Biochemist: This site on a transposase from a Saprospirales bacterium is a mostly helical surface where greasy side chains lie among charged ones. How can a nanobody cover the former while satisfying the latter?

The target sequence is: MKFTITTFIALMLLLTSCNNSQKVQKTEFDILFAEVMKIHDDVMPETNNLYKLKKIAQENIAVLPDTSSMIKELMDIQLFSDKADDAMMDWMANFKIPESDHKSKITYLQNEKIAITDVRGLMLSTIYKGKSLIRKSDKYIKKNKLRDERKTNFVPAF

The starting nanobody is: QVQLVESGGGSVQAGGSLRLSCAASGTYSSLLGLGWFRQAPGKEREGVAALIQLSGSTYYADSVKGRFTVSLDNAKNTVYLQMNSLKPEDTALYYCAASLYWVRNPLNPNHYSYWGQGTQVTVSA

Backbone model:
């Protein structure tokens, strides 16, 4: 009876130690996976800002003089907005954790964290620079009276 | 079509410095990924440094971190590699490479579509 109880306690301690080892490995994977997904999830809403940049850039190009250097800059912002969106689509389409050992999965996630961080940088830099250029071109358009006020389109029926 | 022309290679003693230039020309919409690669005799081409246009993100091989700096002059369409504290193991043919698209691994040569002819760097002990 005493030996049986002691044997069970020793066995439970061994099982707990083994489970802790697996839990540590699982936790490392889970932490790193969550870090990768958080970067992706935090920046995904910015795709709407890329779309808005393209639309406003197009509107400003349409009213700028053909000789304005801002036309090229605005066209570049449209182009980089598309490249940034394509980079996110490419990242999502090719994100696939390999069917491999634990170490290879960790290495993959570390590399993918770098990749998604780069996509985030491309998206945010495009948005920051695009907004700055749109403000500059909006100022020029307003100063030179190149557009009717954007918000006044409402004409009563009678 | 992108054309890339490297320059600035040469011979230097260990501890010296060199500045490589890569001028981009041709018919293209915009470059997004810009990288420097090197190949020593009997070895495979390896990534040295890369720059992502617009974001300005830079990437370096561990062997060159703190010694090499990649930069871009948009007005000249020219990417530079400043190489300081050169070592004999830096001896190689250095290539400039470019991509019109996002490069998932900026130091992987297989992710680049356009290549220069290379410029030789020789570092004497």
């Amino acid at each position: 009876m005493k030996f049986t109880i002691t044997t069970f306690i020793a066995l439970m301690l061994l099982l707990t130690s083994c489970n802790n080892s697996q839990k540590v490995q699982k936790t490392e994977f889970d932490i790193l996976f969550a870090e990768v997904m958080k970067i992706h999830d935090d920046v995904m809403p910015e795709t709407n800002n890329l779309y808005k940049l393209k639309k406003i850039a197009q509107e400003n190009i349409a009213v700028l003089p053909d000789t304005s250097s801002m036309i090229k800059e605005l066209m570049d912002i449209q182009l980089f907005s598309d490249k940034a969106d394509d980079a996110m689509m490419d990242w999502m389409a090719n994100f696939k954790i390999p069917e491999s050992d634990h170490k290879s999965k960790i290495t993959y996630l570390q590399n993918e964290k770098i990749a998604i961080t780069d996509v985030r940088g491309l998206m945010l830099s495009t948005i920051y620079k695009g907004k700055s250029l749109i403000r500059k071109s909006d100022k020029y358009i307003k100063k030179n009276k190149l557009r009717d006020e954007r918000k006044t389109n409402f004409v009563p029926a009678f | 079509q992108v054309q890339l022309v490297e320059s600035g290679g040469g011979s230097v003693q260990a501890g010296g410095s060199l500045r490589l230039s890569c001028a981009a020309s041709g018919t293209y919409s915009s470059l997004l990924g810009l990288g420097w690669f090197r190949q020593a005799p009997g070895k495979e081409r390896e990534g040295v440094a890369a720059l992502i246009q617009l974001s300005g993100s830079t990437y370096y091989a561990d062997s060159v971190k703190g010694r090499f700096t990649v930069s871009l002059d948009n007005a000249k369409n020219t990417v530079y590699l400043q190489m300081n504290s050169l070592k004999p193991e830096d001896t190689a043919l250095y290539y400039c490479a470019a991509s019109l698209y996002w490069v998932r691994n900026p130091l992987n040569p297989n992710h680049y579509s356009y290549w220069g002819q290379g410029t030789q760097v020789t570092v004497s002990a």

Structural biologist: All the structures and binding outcomes here are computed, not measured. Numbering runs sequentially along each chain, without an antibody scheme. Each variant is built on and compared with the best design so far, the reference.

Biochemist: What does L54K+L100G do, in CDR2 and CDR3?

Structural biologist: It is predicted to weaken binding severely. Binder L54 lies against target F80, L122, T126 and K129, and L100 makes a backbone hydrogen bond to target K83. The variant has no reliable docking arrangement. Burying a charge in that largely greasy patch may be costly, but this pair cannot separate the substitutions.

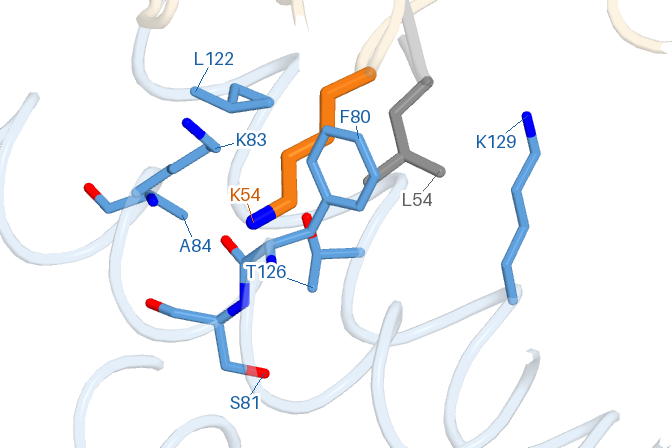
L54K overlaid on the earlier pose near target F80, L122 and K129, with the old side chain gray, the new orange and target residues blue. These views use one predicted model apiece and draw its polar contacts as dashes; the text counts only contacts that most of the models share.

Biochemist: And L31I, in CDR1?

Structural biologist: The modelled interface improves, and this becomes the reference. Either side chain only grazes target F80. Binder S57 gains a hydrogen bond to target D118 while binder S30 leaves F80, so the benefit may be indirect.

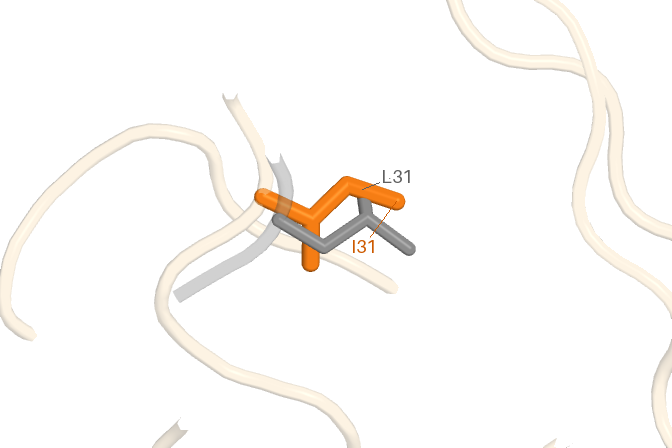
L31I, with no target residue close enough to be drawn.

Biochemist: What about S30E+L54I+H111T, one in each CDR?

Structural biologist: It is a better predicted binder, and all three carry forward. E30 adds packing against target L79 and keeps the backbone bond to K83. I54 still covers target F80 and L122, over a smaller footprint than leucine. Position 111 has no stable contact either way, and the S57 bond disappears. No single substitution can take the credit.

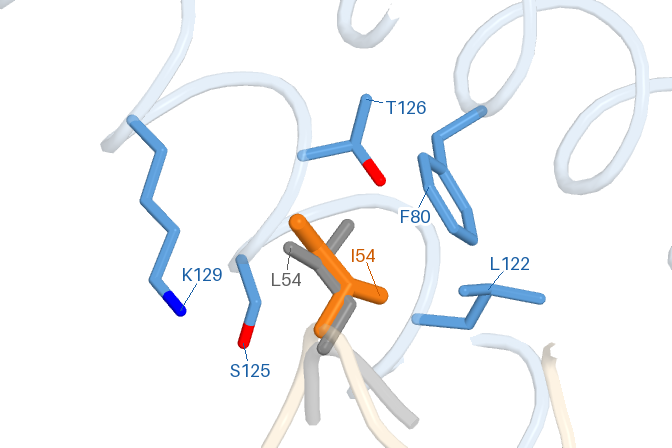
L54I beside target F80, L122, S125, T126 and K129.

Biochemist: How does Y101W fare in CDR3?

Structural biologist: It is expected to reduce affinity sharply. Tyrosine brushes target K83, whereas tryptophan brushes D86. Such marginal contacts don't explain so large a loss.

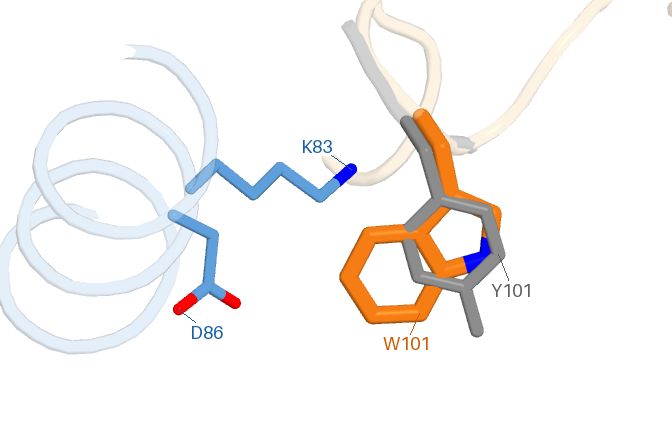
Y101W near target K83 and D86.

Biochemist: What happens with I52N, in CDR2?

Structural biologist: It is predicted to strengthen binding and is kept. Isoleucine hardly reaches target D118, but asparagine rests against it and forms a hydrogen bond. Binder S55 and S57 also gain bonds to D118, and the I54 backbone bond shifts from target K129 to S125. An amide plausibly suits this carboxylate because it offers a hydrogen-bond donor that a hydrocarbon lacks.

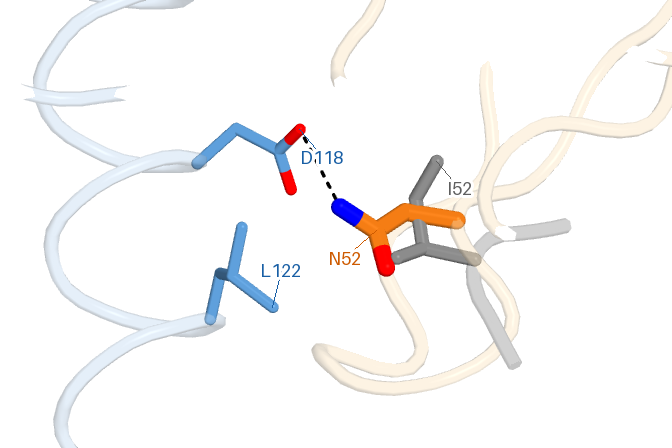
I52N beside target D118 and L122.

Biochemist: And G33Y+S99R, in CDR1 and CDR3?

Structural biologist: The pair is expected to enhance affinity and joins the reference. Where glycine made no lasting contact, Y33 hydrogen-bonds to target D118. Position 99 has no steady partner before or after. Binder S57, Y101 and R104 gain packing against target D118, K83 and E112 respectively, while W102 loses target L122 and R104 loses its bond to the target D90 backbone. The tyrosine is a tempting explanation, but its effect isn't isolated.

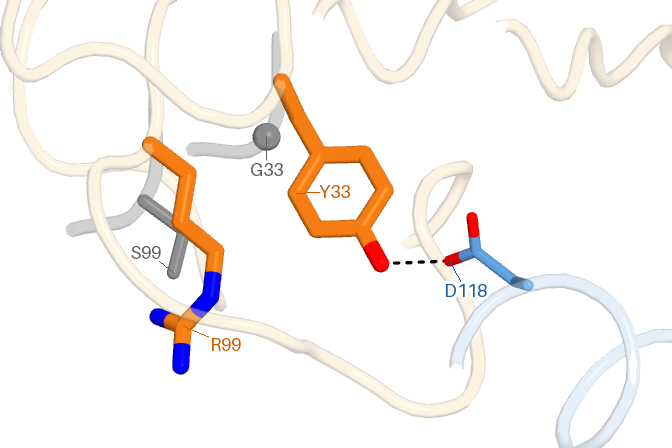
G33Y+S99R with target D118.

Biochemist: What of S55D+Y59L+R104Q, across CDR2 and CDR3?

Structural biologist: That is predicted to be highly damaging. In the reference, S55 and Y59 hydrogen-bond to target D118, while R104 lies against target W91 and N94 and forms a salt bridge with E112. No credible complex emerges for the variant. Placing an acid near D118, removing a hydroxyl and losing the positive charge could each contribute.

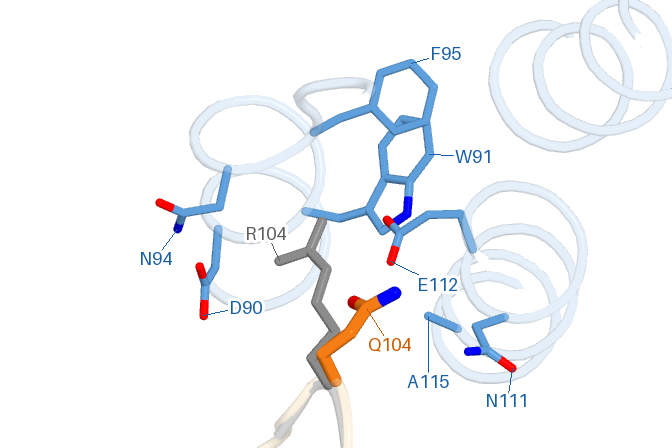
R104Q overlaid on the earlier pose near target W91, N94 and E112.

Biochemist: How about S29P, in CDR1?

Structural biologist: The modelled interface deteriorates. Serine hydrogen-bonds to target K72 and D76. Proline, which has neither a hydroxyl nor a backbone NH, leans on target F80 instead, and binder E30 loses target L79. The new greasy contact apparently doesn't repay those losses.

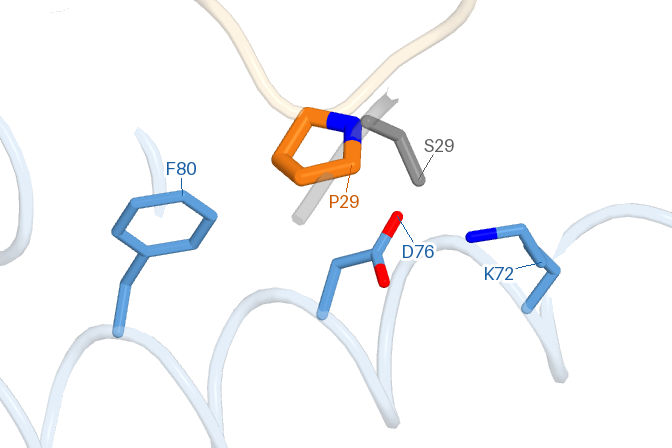
S29P with target K72, D76 and F80.

Biochemist: What does I54V+L100G give?

Structural biologist: It is predicted to be tolerated, with no real gain, so the reference stays. Valine still covers target F80 and L122, and glycine keeps the backbone bond to K83, although some CDR1 contacts rearrange. That points toward lysine as the problem in L54K+L100G, with the caveat that the surrounding sequence has since changed.

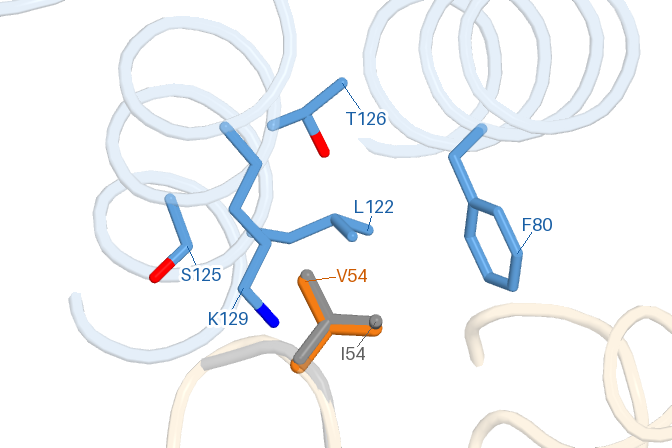
I54V near target F80, L122 and S125.

Biochemist: And N52Y?

Structural biologist: It is a much poorer predicted binder. Tyrosine still touches target D118, but its hydrogen bond goes to the backbone. Binder Y33 loses its D118 bond, I54 loses target F80, and S29 loses target K72. The large ring probably disturbs neighbours that fit around the compact amide.

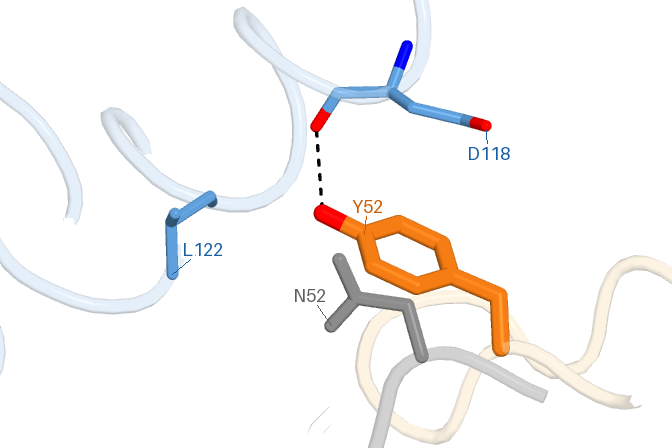
N52Y beside target D118 and L122.

Biochemist: What about I54V alone?

Structural biologist: Predicted binding is essentially unchanged, and I54 stays. Both residues contact target F80 and L122 and make a backbone bond to S125, so isoleucine's extra carbon seems dispensable.

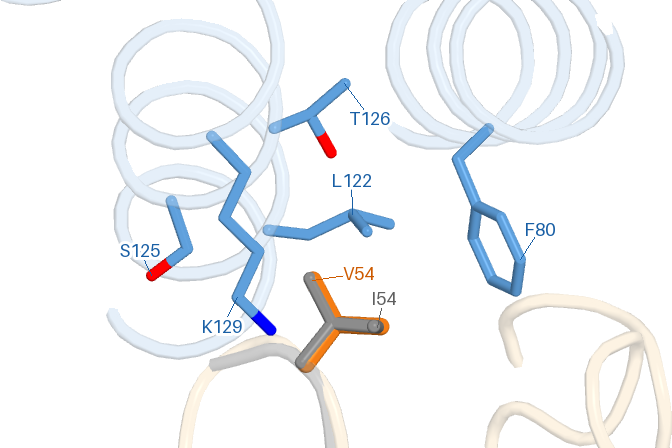
I54V with target F80, L122, S125, T126 and K129.

Biochemist: How does S55G fare in CDR2?

Structural biologist: Expected affinity holds about level, and the reference stands. Serine bonds to target D118 and sits against G121, whereas glycine only skims G121, L122 and S125. Packing against D118 passes from binder N52 to Y33. Perhaps the remaining donors make this particular hydrogen bond expendable.

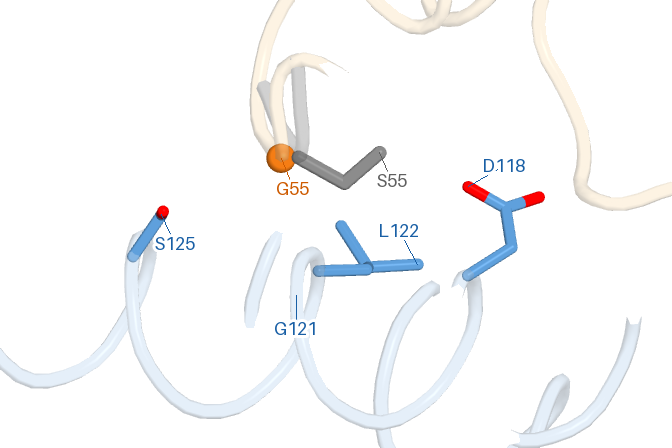
S55G near target D118, G121, L122 and S125.

Biochemist: And L32S, in CDR1?

Structural biologist: It is predicted to weaken binding. Leucine rests against target L122, while serine finds no stable partner. Binder S29 and E30 also lose their contacts with target K72, L79 and K83. New packing appears elsewhere, including E30 against target F80, but seemingly cannot compensate. Serine is probably too short and polar to cover L122.

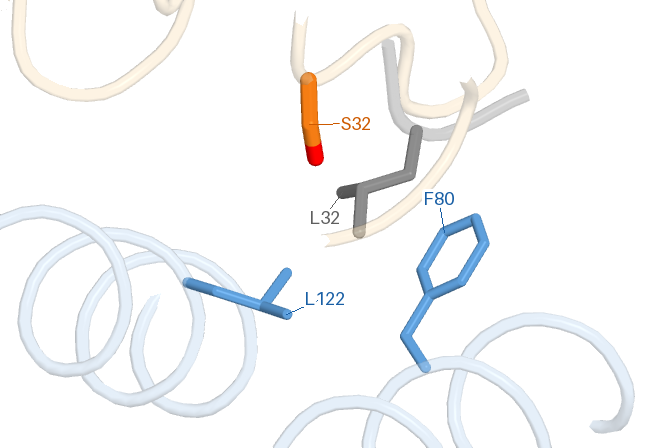
L32S with target F80 and L122.

Biochemist: What happens with Y33D+W102V?

Structural biologist: The modelled interface deteriorates drastically, leaving no dependable pose. In the reference, W102 of CDR3 spreads across target A87, D90, W91, A115 and V119, and both it and Y33 hydrogen-bond to D118. Valine lacks the indole's breadth and its NH, and aspartate could repel D118. Either or both may be responsible.

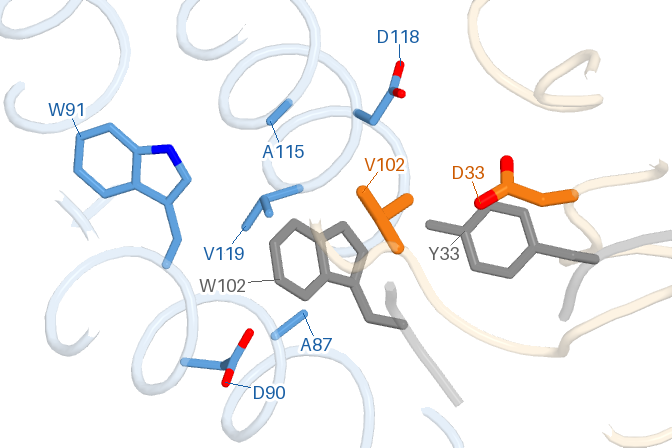
Y33D+W102V with target A87, D90, W91, A115, D118 and V119.

Biochemist: How about E30S+S55T?

Structural biologist: This is expected to reduce affinity. S30 keeps the backbone bond to target K83 but gives up L79. T55 contacts target G121 and L122 without bonding to D118, and binder Y33 and N52 lose their D118 bonds too. Since glycine is tolerated at 55, disturbance of those neighbours or the loss of L79 seems a likelier cause than the missing S55 bond.

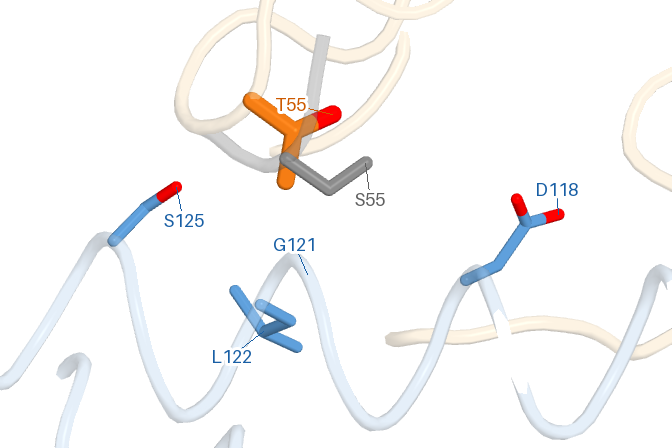
S55T near target D118, G121, L122 and S125.

Biochemist: And L32K?

Structural biologist: A large weakening of binding is predicted. Leucine covered target L122, and with lysine the nanobody cannot be placed with confidence. Together with L32S, this suggests that the position needs a hydrophobic side chain.

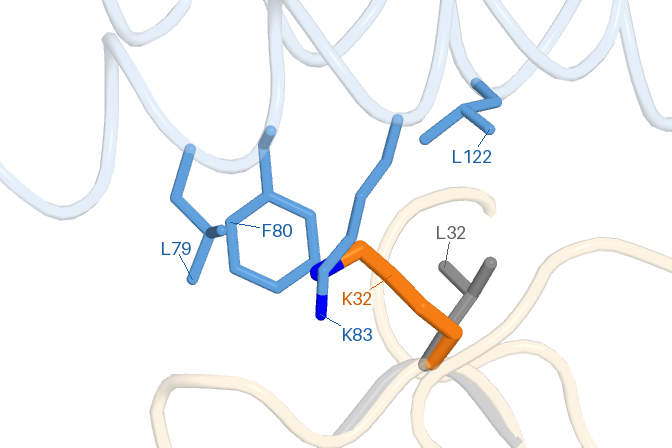
L32K overlaid on the earlier pose near target L79, F80, K83 and L122.

Biochemist: Which design comes out best overall?

Structural biologist: The one carrying S30E+L31I+G33Y+I52N+L54I+S99R+H111T. It is a far better predicted binder than the start, with a confidently modelled interface.

Its sequence is: QVQLVESGGGSVQAGGSLRLSCAASGTYSEILYLGWFRQAPGKEREGVAALNQISGSTYYADSVKGRFTVSLDNAKNTVYLQMNSLKPEDTALYYCAARLYWVRNPLNPNTYSYWGQGTQVTVSA

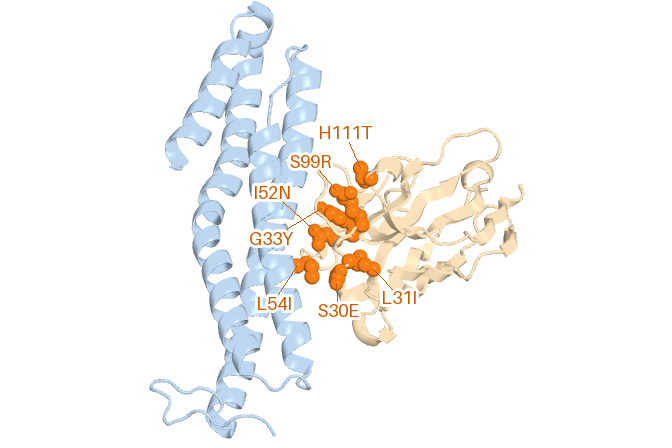
The whole final complex, with the target pale blue, the binder pale orange and side chains that differ from the start as orange spheres.

Biochemist: So what does this target want from a binder?

Structural biologist: The predictions favor neutral hydrogen-bond donors around target D118, supplied by binder Y33, N52, S55, S57, Y59 and W102. Fit matters: position 52 does best with the compact amide, while 55 can shrink to glycine. Beside that polar cluster, they favor aliphatic cover for target L122 and F80, with leucine at binder 32 and isoleucine or valine at 54.

In CDR1, the favored design has S29 bonding to target K72 and D76, and E30 lying against L79. In CDR3, it keeps the broad ring of W102 and the positive charge of R104 opposite target E112, although neither is varied alone. Position 100 works through its backbone and appears not to need its side chain.

The predictions argue against polar or charged residues at binder 32, proline at 29, tyrosine at 52 and tryptophan at 101. Less certainly, since the evidence comes from combined substitutions, they also discourage lysine at 54 and acids facing target D118.